The target is a PaaI family thioesterase from Burkholderiaceae. The site considered here is a stretch of β-strands, where valines lie among charged and polar side chains, together with an adjoining loop.

Target sequence: MTTNLVTGSGADDEAWLSELLASIPFLSHLGVELVQCGGGEAVLRLDVQANHLNGCGVAHGGLLMTLLDSAMGLAARNPSPGISPGMATVQMSSQFIQGAAGRLVTNARVVYHSFALIFCEAAVVDDHANLCAQGIAAFKRLSIAPLKPAA

The binder is a nanobody (VHH), starting from this sequence: EVQVVESGGGLVQPGGSLRLSCAASGFSPGDIMIGIGWYRQAPGNQHERVAIIYLFNVTEYPDSVKGRFTISRDNAKNTGYLQMNSLKSEDTAVYYCATLWMPLLGIAQKYWGQGTQVTVSS

The predicted pose of the binder on its target:
Amino acid sequence: MTTNLVTGSGADDEAWLSELLASIPFLSHLGVELVQCGGGEAVLRLDVQANHLNGCGVAHGGLLMTLLDSAMGLAARNPSPGISPGMATVQMSSQFIQGAAGRLVTNARVVYHSFALIFCEAAVVDDHANLCAQGIAAFKRLSIAPLKPAA
Amino acid sequence: EVQVVESGGGLVQPGGSLRLSCAASGFSPGDIMIGIGWYRQAPGNQHERVAIIYLFNVTEYPDSVKGRFTISRDNAKNTGYLQMNSLKSEDTAVYYCATLWMPLLGIAQKYWGQGTQVTVSS
């Protein structure tokens, strides 16, 4: 039987995604929503707030890099309930296309993998389907990495 | 050559229904359609987002259409659909489909269709 292990709906899916997000304190702190991940893909959502802004009144470039890195990292980890392997970013390249504001959706996917490295791409898109930022990254699997929720 | 083709517009009475289709073609293997959006423009107005659907069928709607309009996608056919129910005269506009494509290791691009007229009048 060939099935997607992350296909689900209802309270159980929301609970495990919330636990996964809680295990990433930086994203929780920024107010990032983990909408879904699985099958080598991930979707994040963020409503840009005042504490996200640069000196020009749009989302900080570092925030956009965080969205790209985190979405690609979740796609590479390909977590499922009870299984969340560790990943470390080896390299990321980002392109900043235009200023970002309002509700941002970040879509990421795995594009290639070997035993050693997983390559991903992601895009940050605004309410008008405009591309705000895009990135590519390589990740490596961690041998044994305890995944602990922040206290 | 990339093509985005809308269909399903027309004239309908208030309270009626229409289903718009947005078919995309001309993309290479490995390209992924990360989003399909529907936008509308009435004369003298800016484009208004009506619906957008991303990966995992993550959807967004403005309050003006929430509960009446439903967006969906068929990834095998690279096609998006907008089911419009309980249509009102205020829904009269040209409806445009936009597809957001991420080429394999390339810069994502947005492609617009030509627009299809929806007219709601008695």
């Amino acid at each position: 039987m060939t099935t997607n292990l992350v296909t689900g709906s209802g309270a159980d899916d929301e609970a495990w995604l919330s636990e996964l997000l809680a295990s990433i304190p930086f994203l929780s702190h920024l107010g990032v929503e983990l909408v879904q991940c699985g099958g080598g893909e991930a979707v994040l959502r963020l409503d840009v707030q005042a504490n996200h802004l640069n000196g020009c009144g749009v989302a900080h470039g570092g925030l956009l890099m965080t969205l790209l890195d985190s979405a690609m990292g979740l796609a590479a980890r390909n977590p499922s309930p009870g299984i969340s392997p560790g990943m470390a970013t080896v390299q990321m390249s980002s392109q900043f296309i235009q200023g970002a504001a309002g509700r941002l959706v970040t879509n990421a996917r795995v594009v290639y993998h070997s035993f050693a490295l997983i390559f991903c791409e992601a895009a940050v898109v605004d309410d008008h389907a405009n591309l705000c930022a895009q990135g590519i990254a390589a990740f490596k699997r961690l041998s044994i990495a305890p995944l602990k929720p922040a206290a | 050559e990339v093509q985005v083709v809308e269909s399903g517009g027309g004239l309908v009475q208030p309270g009626g229904s229409l289903r718009l289709s947005c078919a995309a073609s001309g993309f290479s293997p490995g390209d992924i359609m990360i989003g399909i959006g529907w936008y509308r423009q009435a004369p003298g107005n800016q484009h208004e987002r009506v619906a957008i659907i991303y990966l995992f069928n993550v959807t967004e709607y403005p309050d003006s259409v929430k509960g009446r309009f439903t967006i969906s996608r068929d990834n095998a056919k690279n096609t998006g659909y907008l089911q419009m129910n309980s249509l009102k005269s205020e829904d009269t506009a040209v409806y445009y489909c936009a597809t957001l494509w991420m080429p394999l290791l390339g810069i994502a691009q947005k492609y617009w269709g030509q627009g299809t007229q929806v007219t709601v009048s008695s």

Numbering runs sequentially along each chain and follows no antibody scheme. All structures here are computed, so read every effect on binding as a prediction, not a measurement. Each step is compared with the baseline, the best design up to that point. The first baseline is the starting design, which has no reliable placement on the target.

## Step 1: position 60 in CDR2

Predicted binding to the target after p.Glu60Leu: reduced. The mutation replaces a negative charge with a hydrophobic side chain of similar size. Neither version of the binder settles convincingly on the target, so there are no contacts to explain the loss. Glu60 stays in the baseline.

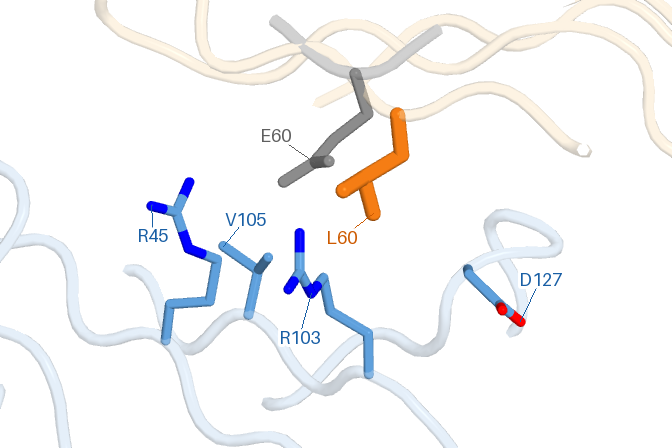
Close-up of p.Glu60Leu, with the old side chain in gray, the new one in orange and target residues Arg45, Arg103, Val105 and Asp127 in blue. Only one of the repeated predictions is pictured each time, with dashes for its possible hydrogen bonds; the description keeps to bonds found in a majority of the models.

## Step 2: position 54 in CDR2

With p.Tyr54Met, the predicted affinity of the binder for the target falls. Methionine is flexible and offers neither the flat ring nor the hydroxyl of tyrosine. Either feature could matter, but the binder's placement is uncertain before and after. Tyr54 is kept.

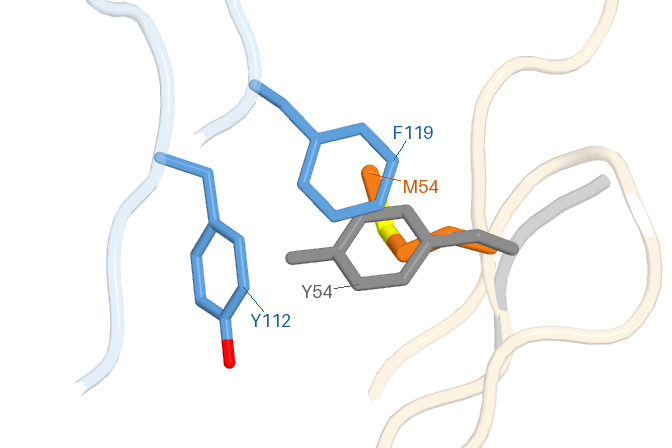
The p.Tyr54Met mutation near target Tyr112 and Phe119, with the old binder laid onto the new pose.

## Step 3: positions 34 and 55

The effect of p.Ile34Thr with p.Leu55Thr on binding is a predicted impairment. Two hydrophobic side chains, in CDR1 and CDR2 respectively, become smaller and more polar. No dependable interface is available to inspect, and the effects cannot be separated. Both mutations are dropped.

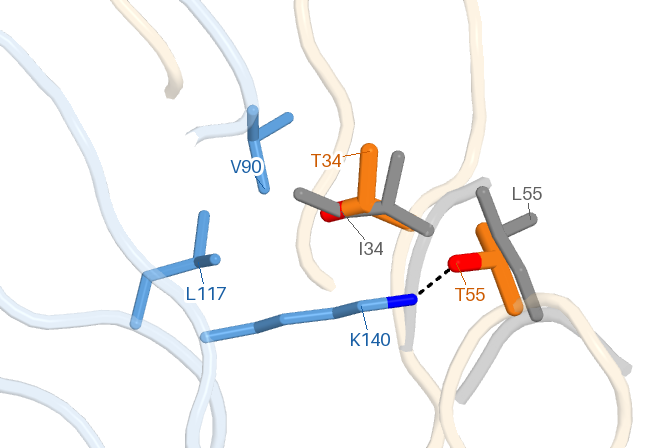
The p.Ile34Thr and p.Leu55Thr mutations with target Val90, Leu117 and Lys140, the old binder superposed on the new pose.

## Step 4: position 34 in CDR1

Binding after p.Ile34Leu is computed to be weaker. Leucine keeps the size and hydrophobicity of isoleucine but branches one carbon farther from the backbone. With neither design docked reliably, the cause remains open, and the baseline is unchanged.

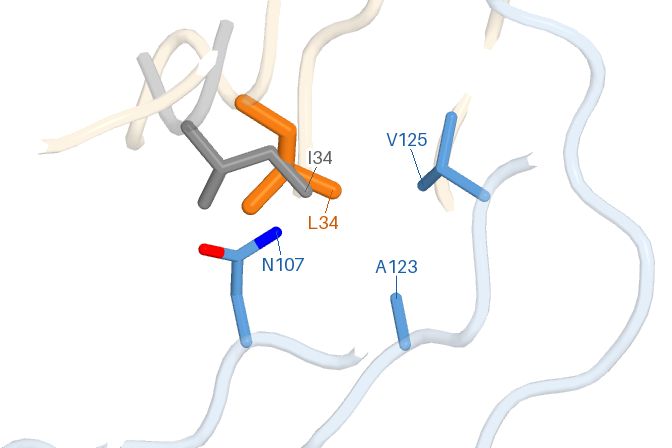
Close-up of p.Ile34Leu with target Asn107, Ala123 and Val125.

## Step 5: position 108 in CDR3

With p.Ala108Ile, the modeled affinity drops. A methyl group gives way to a bulky, β-branched side chain that the loop may struggle to accommodate, although there are no trustworthy contacts to confirm this. Ala108 stays.

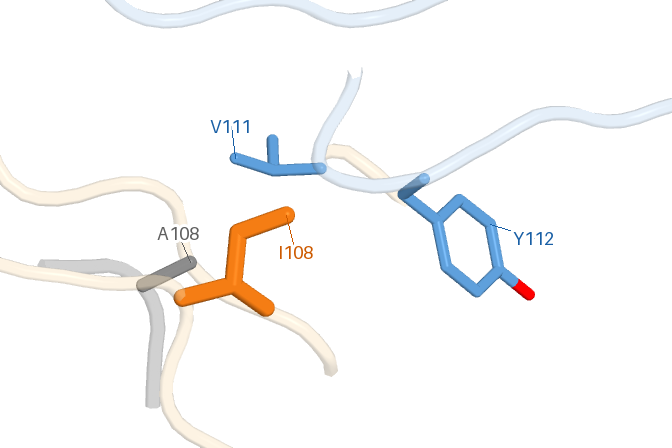
The p.Ala108Ile mutation beside target Val111 and Tyr112, with the old binder laid onto the new pose.

## Step 6: position 104 in CDR3

For p.Leu104Trp, the prediction is impaired binding. The position stays hydrophobic but takes on a large, rigid ring system. Extra surface helps only where it fits, and the fit cannot be judged while the binder's orientation is unresolved. Leu104 is retained.

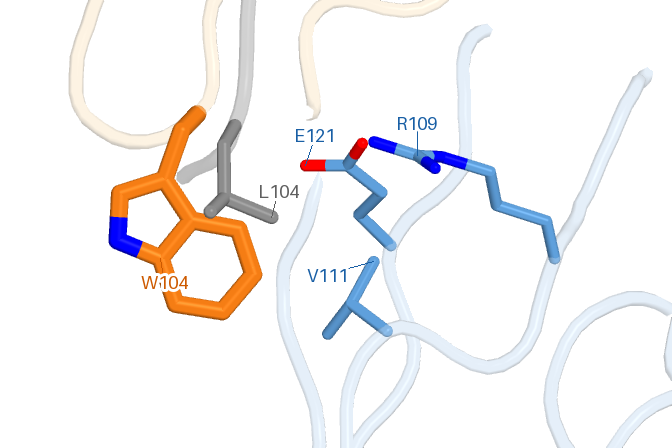
Close-up of p.Leu104Trp with target Arg109, Val111 and Glu121.

## Step 7: position 52 in CDR2

Predicted binding after p.Ile52Val: reduced. Valine is one carbon shorter than isoleucine, which could loosen packing within the nanobody or against the target. Neither model is definite enough to say. The starting design remains the baseline.

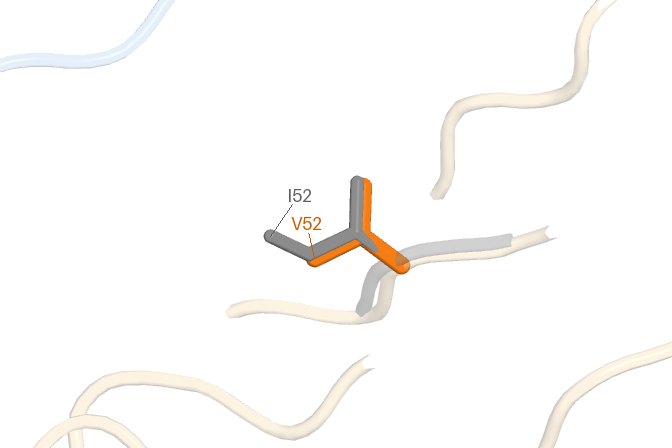
The p.Ile52Val mutation, with the old binder laid onto the new pose and no target residue near enough to draw.

## Step 8: positions 56 and 60

With p.Phe56Tyr and p.Glu60Leu together, the predicted affinity rises sharply, and the binder now takes a well-defined position on the target. Its Tyr56 rests against target Gln36 and Val43 and hydrogen-bonds to Glu41. Its Leu60 lies against target Arg103 and Asp127.

Tyrosine adds a hydroxyl that can donate a hydrogen bond to a carboxylate, which phenylalanine cannot do. Leucine can cover the carbon portions of charged side chains and brings no negative charge near target Asp127. However, p.Glu60Leu alone is unfavorable in step 1, so the gain appears to need Tyr56, either by itself or in combination with Leu60. Both mutations enter the baseline.

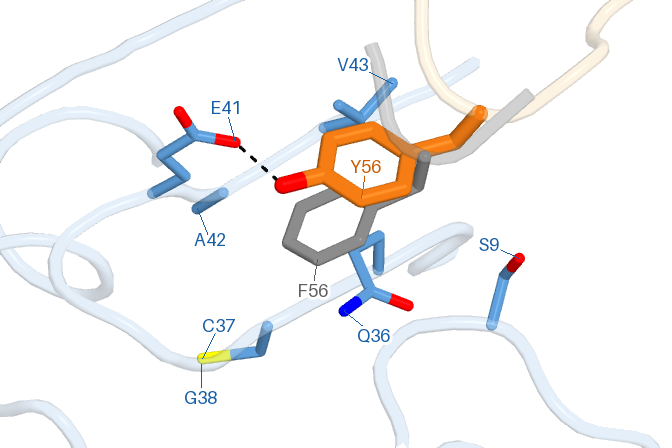
Close-up of p.Phe56Tyr among target residues including Gln36, Glu41 and Val43.

## Step 9: position 104 in CDR3

The expected effect of p.Leu104Asp is a severe impairment. In the baseline, binder Leu104 makes a hydrophobic contact with target Val111; with aspartate, the binder loses its defined placement. A short, charged side chain is probably a poor partner for valine. Since tryptophan also fares worse in step 6, this position seems to prefer a hydrophobic residue of moderate size. Leu104 stays.

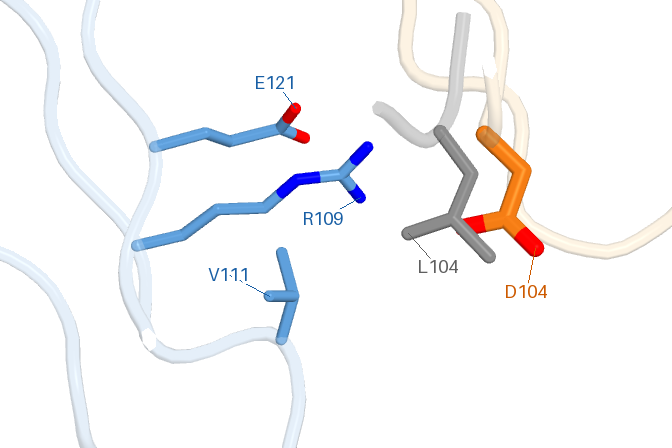
The p.Leu104Asp variant laid onto the earlier design's pose, with target Arg109, Val111 and Glu121.

## Step 10: positions 54 and 102

Binding after p.Tyr54Trp and p.Met102Tyr is predicted to be greatly reduced. Binder Tyr54 normally sits on target Val105 and Val125 and hydrogen-bonds to the backbone of Asp126 and Ala129, while binder Met102 leans on target Glu121. The variant has no reliable docking.

Tryptophan lacks the hydroxyl at position 54, and tyrosine puts a rigid ring in place of an adaptable chain at 102. Either could spoil a close fit, and neither is carried forward.

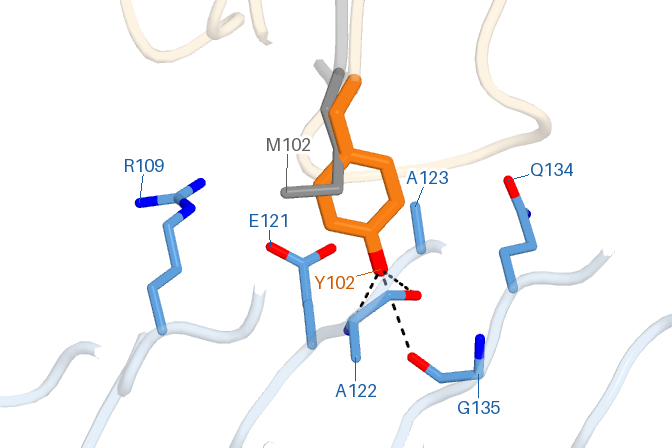
Close-up of p.Met102Tyr among target residues including Arg109, Glu121, Ala123 and Gln134.

## Step 11: positions 32 and 56

With p.Ile32Val and p.Tyr56Phe, the computed affinity falls steeply, and the arrangement of the complex becomes uncertain. Valine shortens the binder side chain that meets target Arg109. Phenylalanine keeps a ring for target Gln36 and Val43 but cannot make the hydrogen bond to Glu41. The result agrees with a role for the Tyr56 hydroxyl, as in step 8, although the mutation at position 32 may share the blame. The baseline stands.

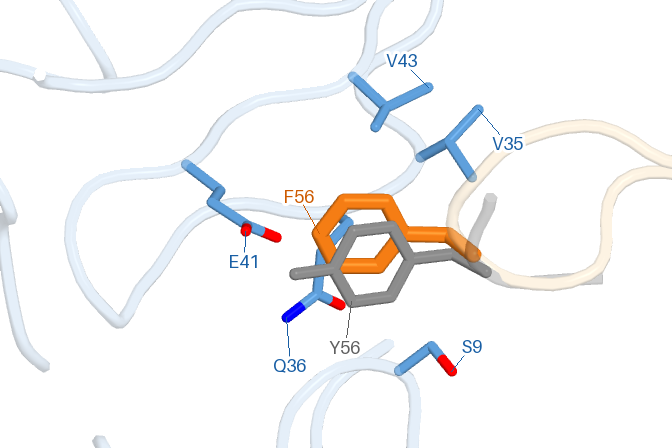
The p.Tyr56Phe mutation laid onto the earlier design's pose, near target Val35, Gln36, Glu41 and Val43.

## Step 12: positions 105 and 107

For p.Leu105Ile with p.Ile107Tyr, the prediction is a large impairment. In the baseline, binder Leu105 contacts target Val111 and uses its backbone to hydrogen-bond to Glu121. Binder Ile107 only grazes target Gln95, Leu131 and Gln134.

The variant has no settled interface. Branching next to the backbone at 105 might disturb the hydrogen bond, or the ring at 107 might reshape CDR3, but this step cannot distinguish the two. Both mutations are discarded.

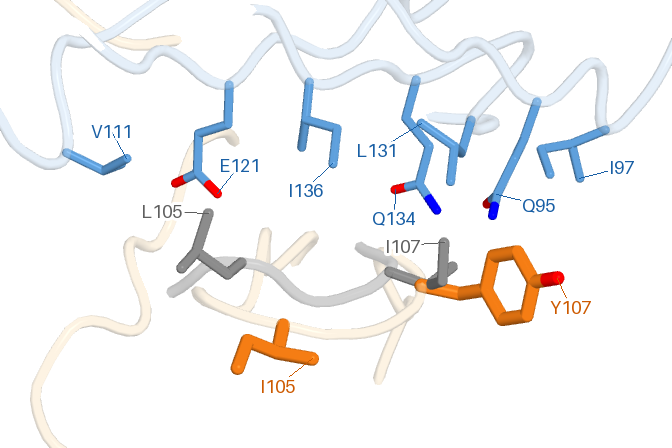
Close-up of p.Leu105Ile and p.Ile107Tyr with target residues including Gln95, Val111, Glu121, Leu131 and Gln134.

## Step 13: positions 56 and 103

Modeled binding after p.Tyr56Thr and p.Pro103Asp: much reduced. The binder again lacks a dependable placement. Threonine has a hydroxyl but is probably too short to reach target Glu41 or cover Gln36 and Val43 as tyrosine does.

Binder Pro103 makes only light contact with target Arg109 and Glu121, yet replacing it frees the loop's backbone and adds a negative charge near that glutamate. Either mutation could account for the loss, and the baseline keeps Tyr56 and Pro103.

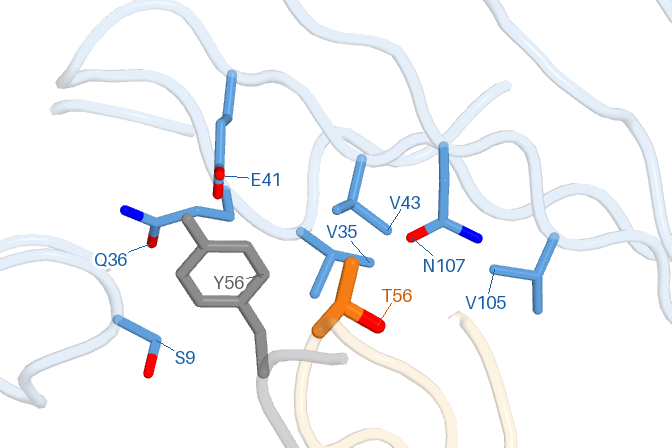
The p.Tyr56Thr mutation laid onto the earlier design's pose, with target residues including Gln36, Glu41, Val43 and Val105.

## Step 14: position 34 in CDR1

With p.Ile34Leu, the predicted affinity rises. Binder Ile34 only brushes target Ala123 and Val125, whereas Leu34 fits against Asn107. Elsewhere, binder Tyr54 and Lys110 both lose their hydrogen bonds to the backbone of target Ala129, so the closer packing apparently outweighs that cost.

The same mutation is unfavorable in step 4, before Tyr56 and Leu60 are present. Leucine's shape may pay off only once the binder is held at this site. Leu34 joins the baseline.

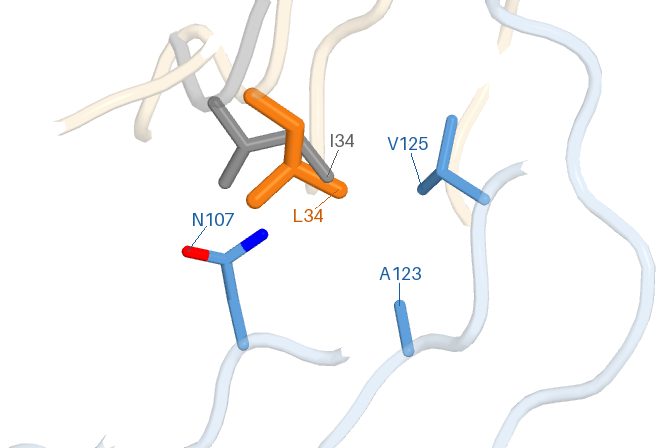
The p.Ile34Leu mutation beside target Asn107, Ala123 and Val125.

## Step 15: position 105 in CDR3

The computed effect of p.Leu105Lys is a major impairment. Binder Leu105 lies against target Val111, with a hydrogen bond from its backbone to Glu121, while the lysine variant finds no clear position. Lysine might seem a natural partner for that glutamate, but the existing bond does not involve the binder's side chain. The side chain's job is more likely to cover the valine, which suits a charged residue poorly. Leu105 is kept.

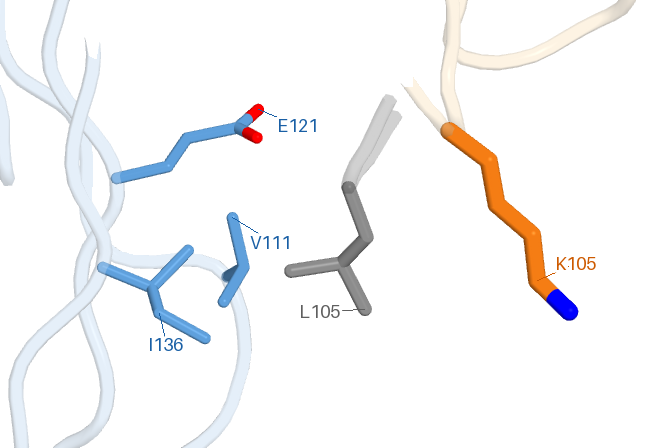
The p.Leu105Lys variant laid onto the earlier design's pose, with target Val111, Glu121 and Ile136.

## Step 16: position 35 in CDR1

Predicted binding after p.Gly35Ala: improved. Binder Gly35 has no consistent contact with the target, while Ala35 lightly touches target Ala129. Binder Lys110 also gains packing against Ala129. Because the direct contact is so small, part of the benefit may come from alanine restricting the backbone and steadying its neighbors. Ala35 is carried forward.

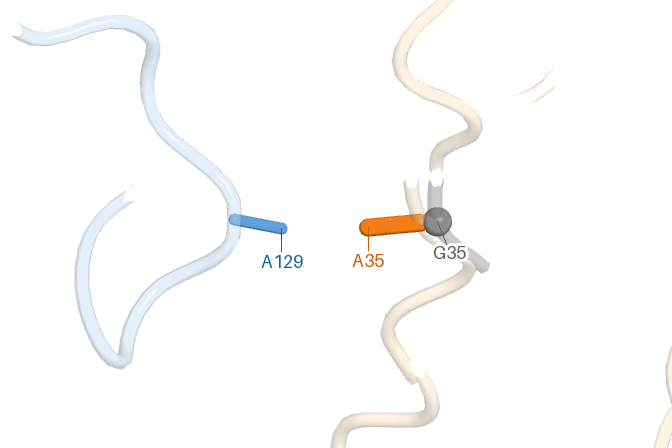
Close-up of p.Gly35Ala with target Ala129.

## The resulting design

The best design of the series carries p.Ile34Leu, p.Gly35Ala, p.Phe56Tyr and p.Glu60Leu. It is predicted to bind far better than the start, and its interface is modeled with confidence.

Final sequence: EVQVVESGGGLVQPGGSLRLSCAASGFSPGDIMLAIGWYRQAPGNQHERVAIIYLYNVTLYPDSVKGRFTISRDNAKNTGYLQMNSLKSEDTAVYYCATLWMPLLGIAQKYWGQGTQVTVSS

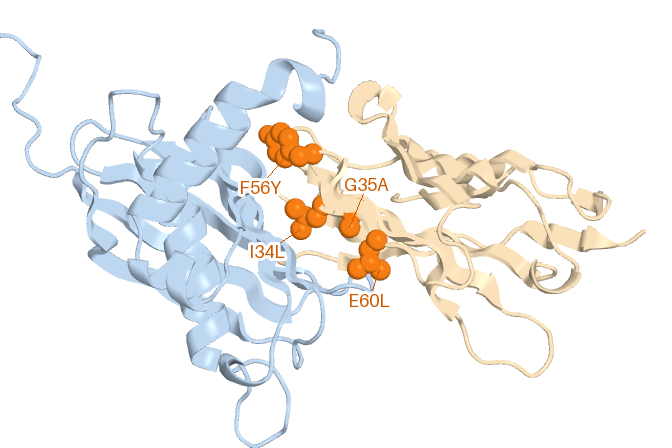
The whole final complex, with the target in pale blue, the binder in pale orange and the side chains that differ from the start as orange spheres.

## What this target wants from a binder

In CDR2, the predictions favor tyrosines that combine ring packing with a hydrogen bond. Binder Tyr56 has the strongest support, covering target Gln36 and Val43 and bonding to Glu41. Binder Tyr54 does likewise with target Val105, Val125 and the backbone of Asp126. Binder Leu60 meets target Arg103 and Asp127, though no benefit of its own is established.

In CDR3, medium-sized hydrophobic side chains are preferred: binder Leu104 and Leu105 on target Val111, Leu100 on target Val125, and Met102 on target Glu121 and Gln134. The backbone supplies polar contacts, from binder Leu105 to target Glu121 and from binder Gly106 and Ala108 to target Gln134.

In CDR1, binder Ile32 and the backbone of Gly30 engage target Arg109. With Tyr56 and Leu60 in place, the models favor leucine at 34 and alanine at 35. The target loop from Asp127 to Asn130 is held by binder Tyr39, Arg49, Ile52 and Lys110, including a salt bridge from framework Arg49 to target Asp127. Of these four, only Ile52 is varied in the series.

The predictions argue against aspartate at 104 and lysine at 105, both beside target Val111. On the less certain evidence of the starting design, they also disfavor extra bulk at 104 or 108 and a shorter side chain at 52. Every variant that gives up the tyrosine at 54 or 56 is predicted to bind worse, though most of them carry a second mutation.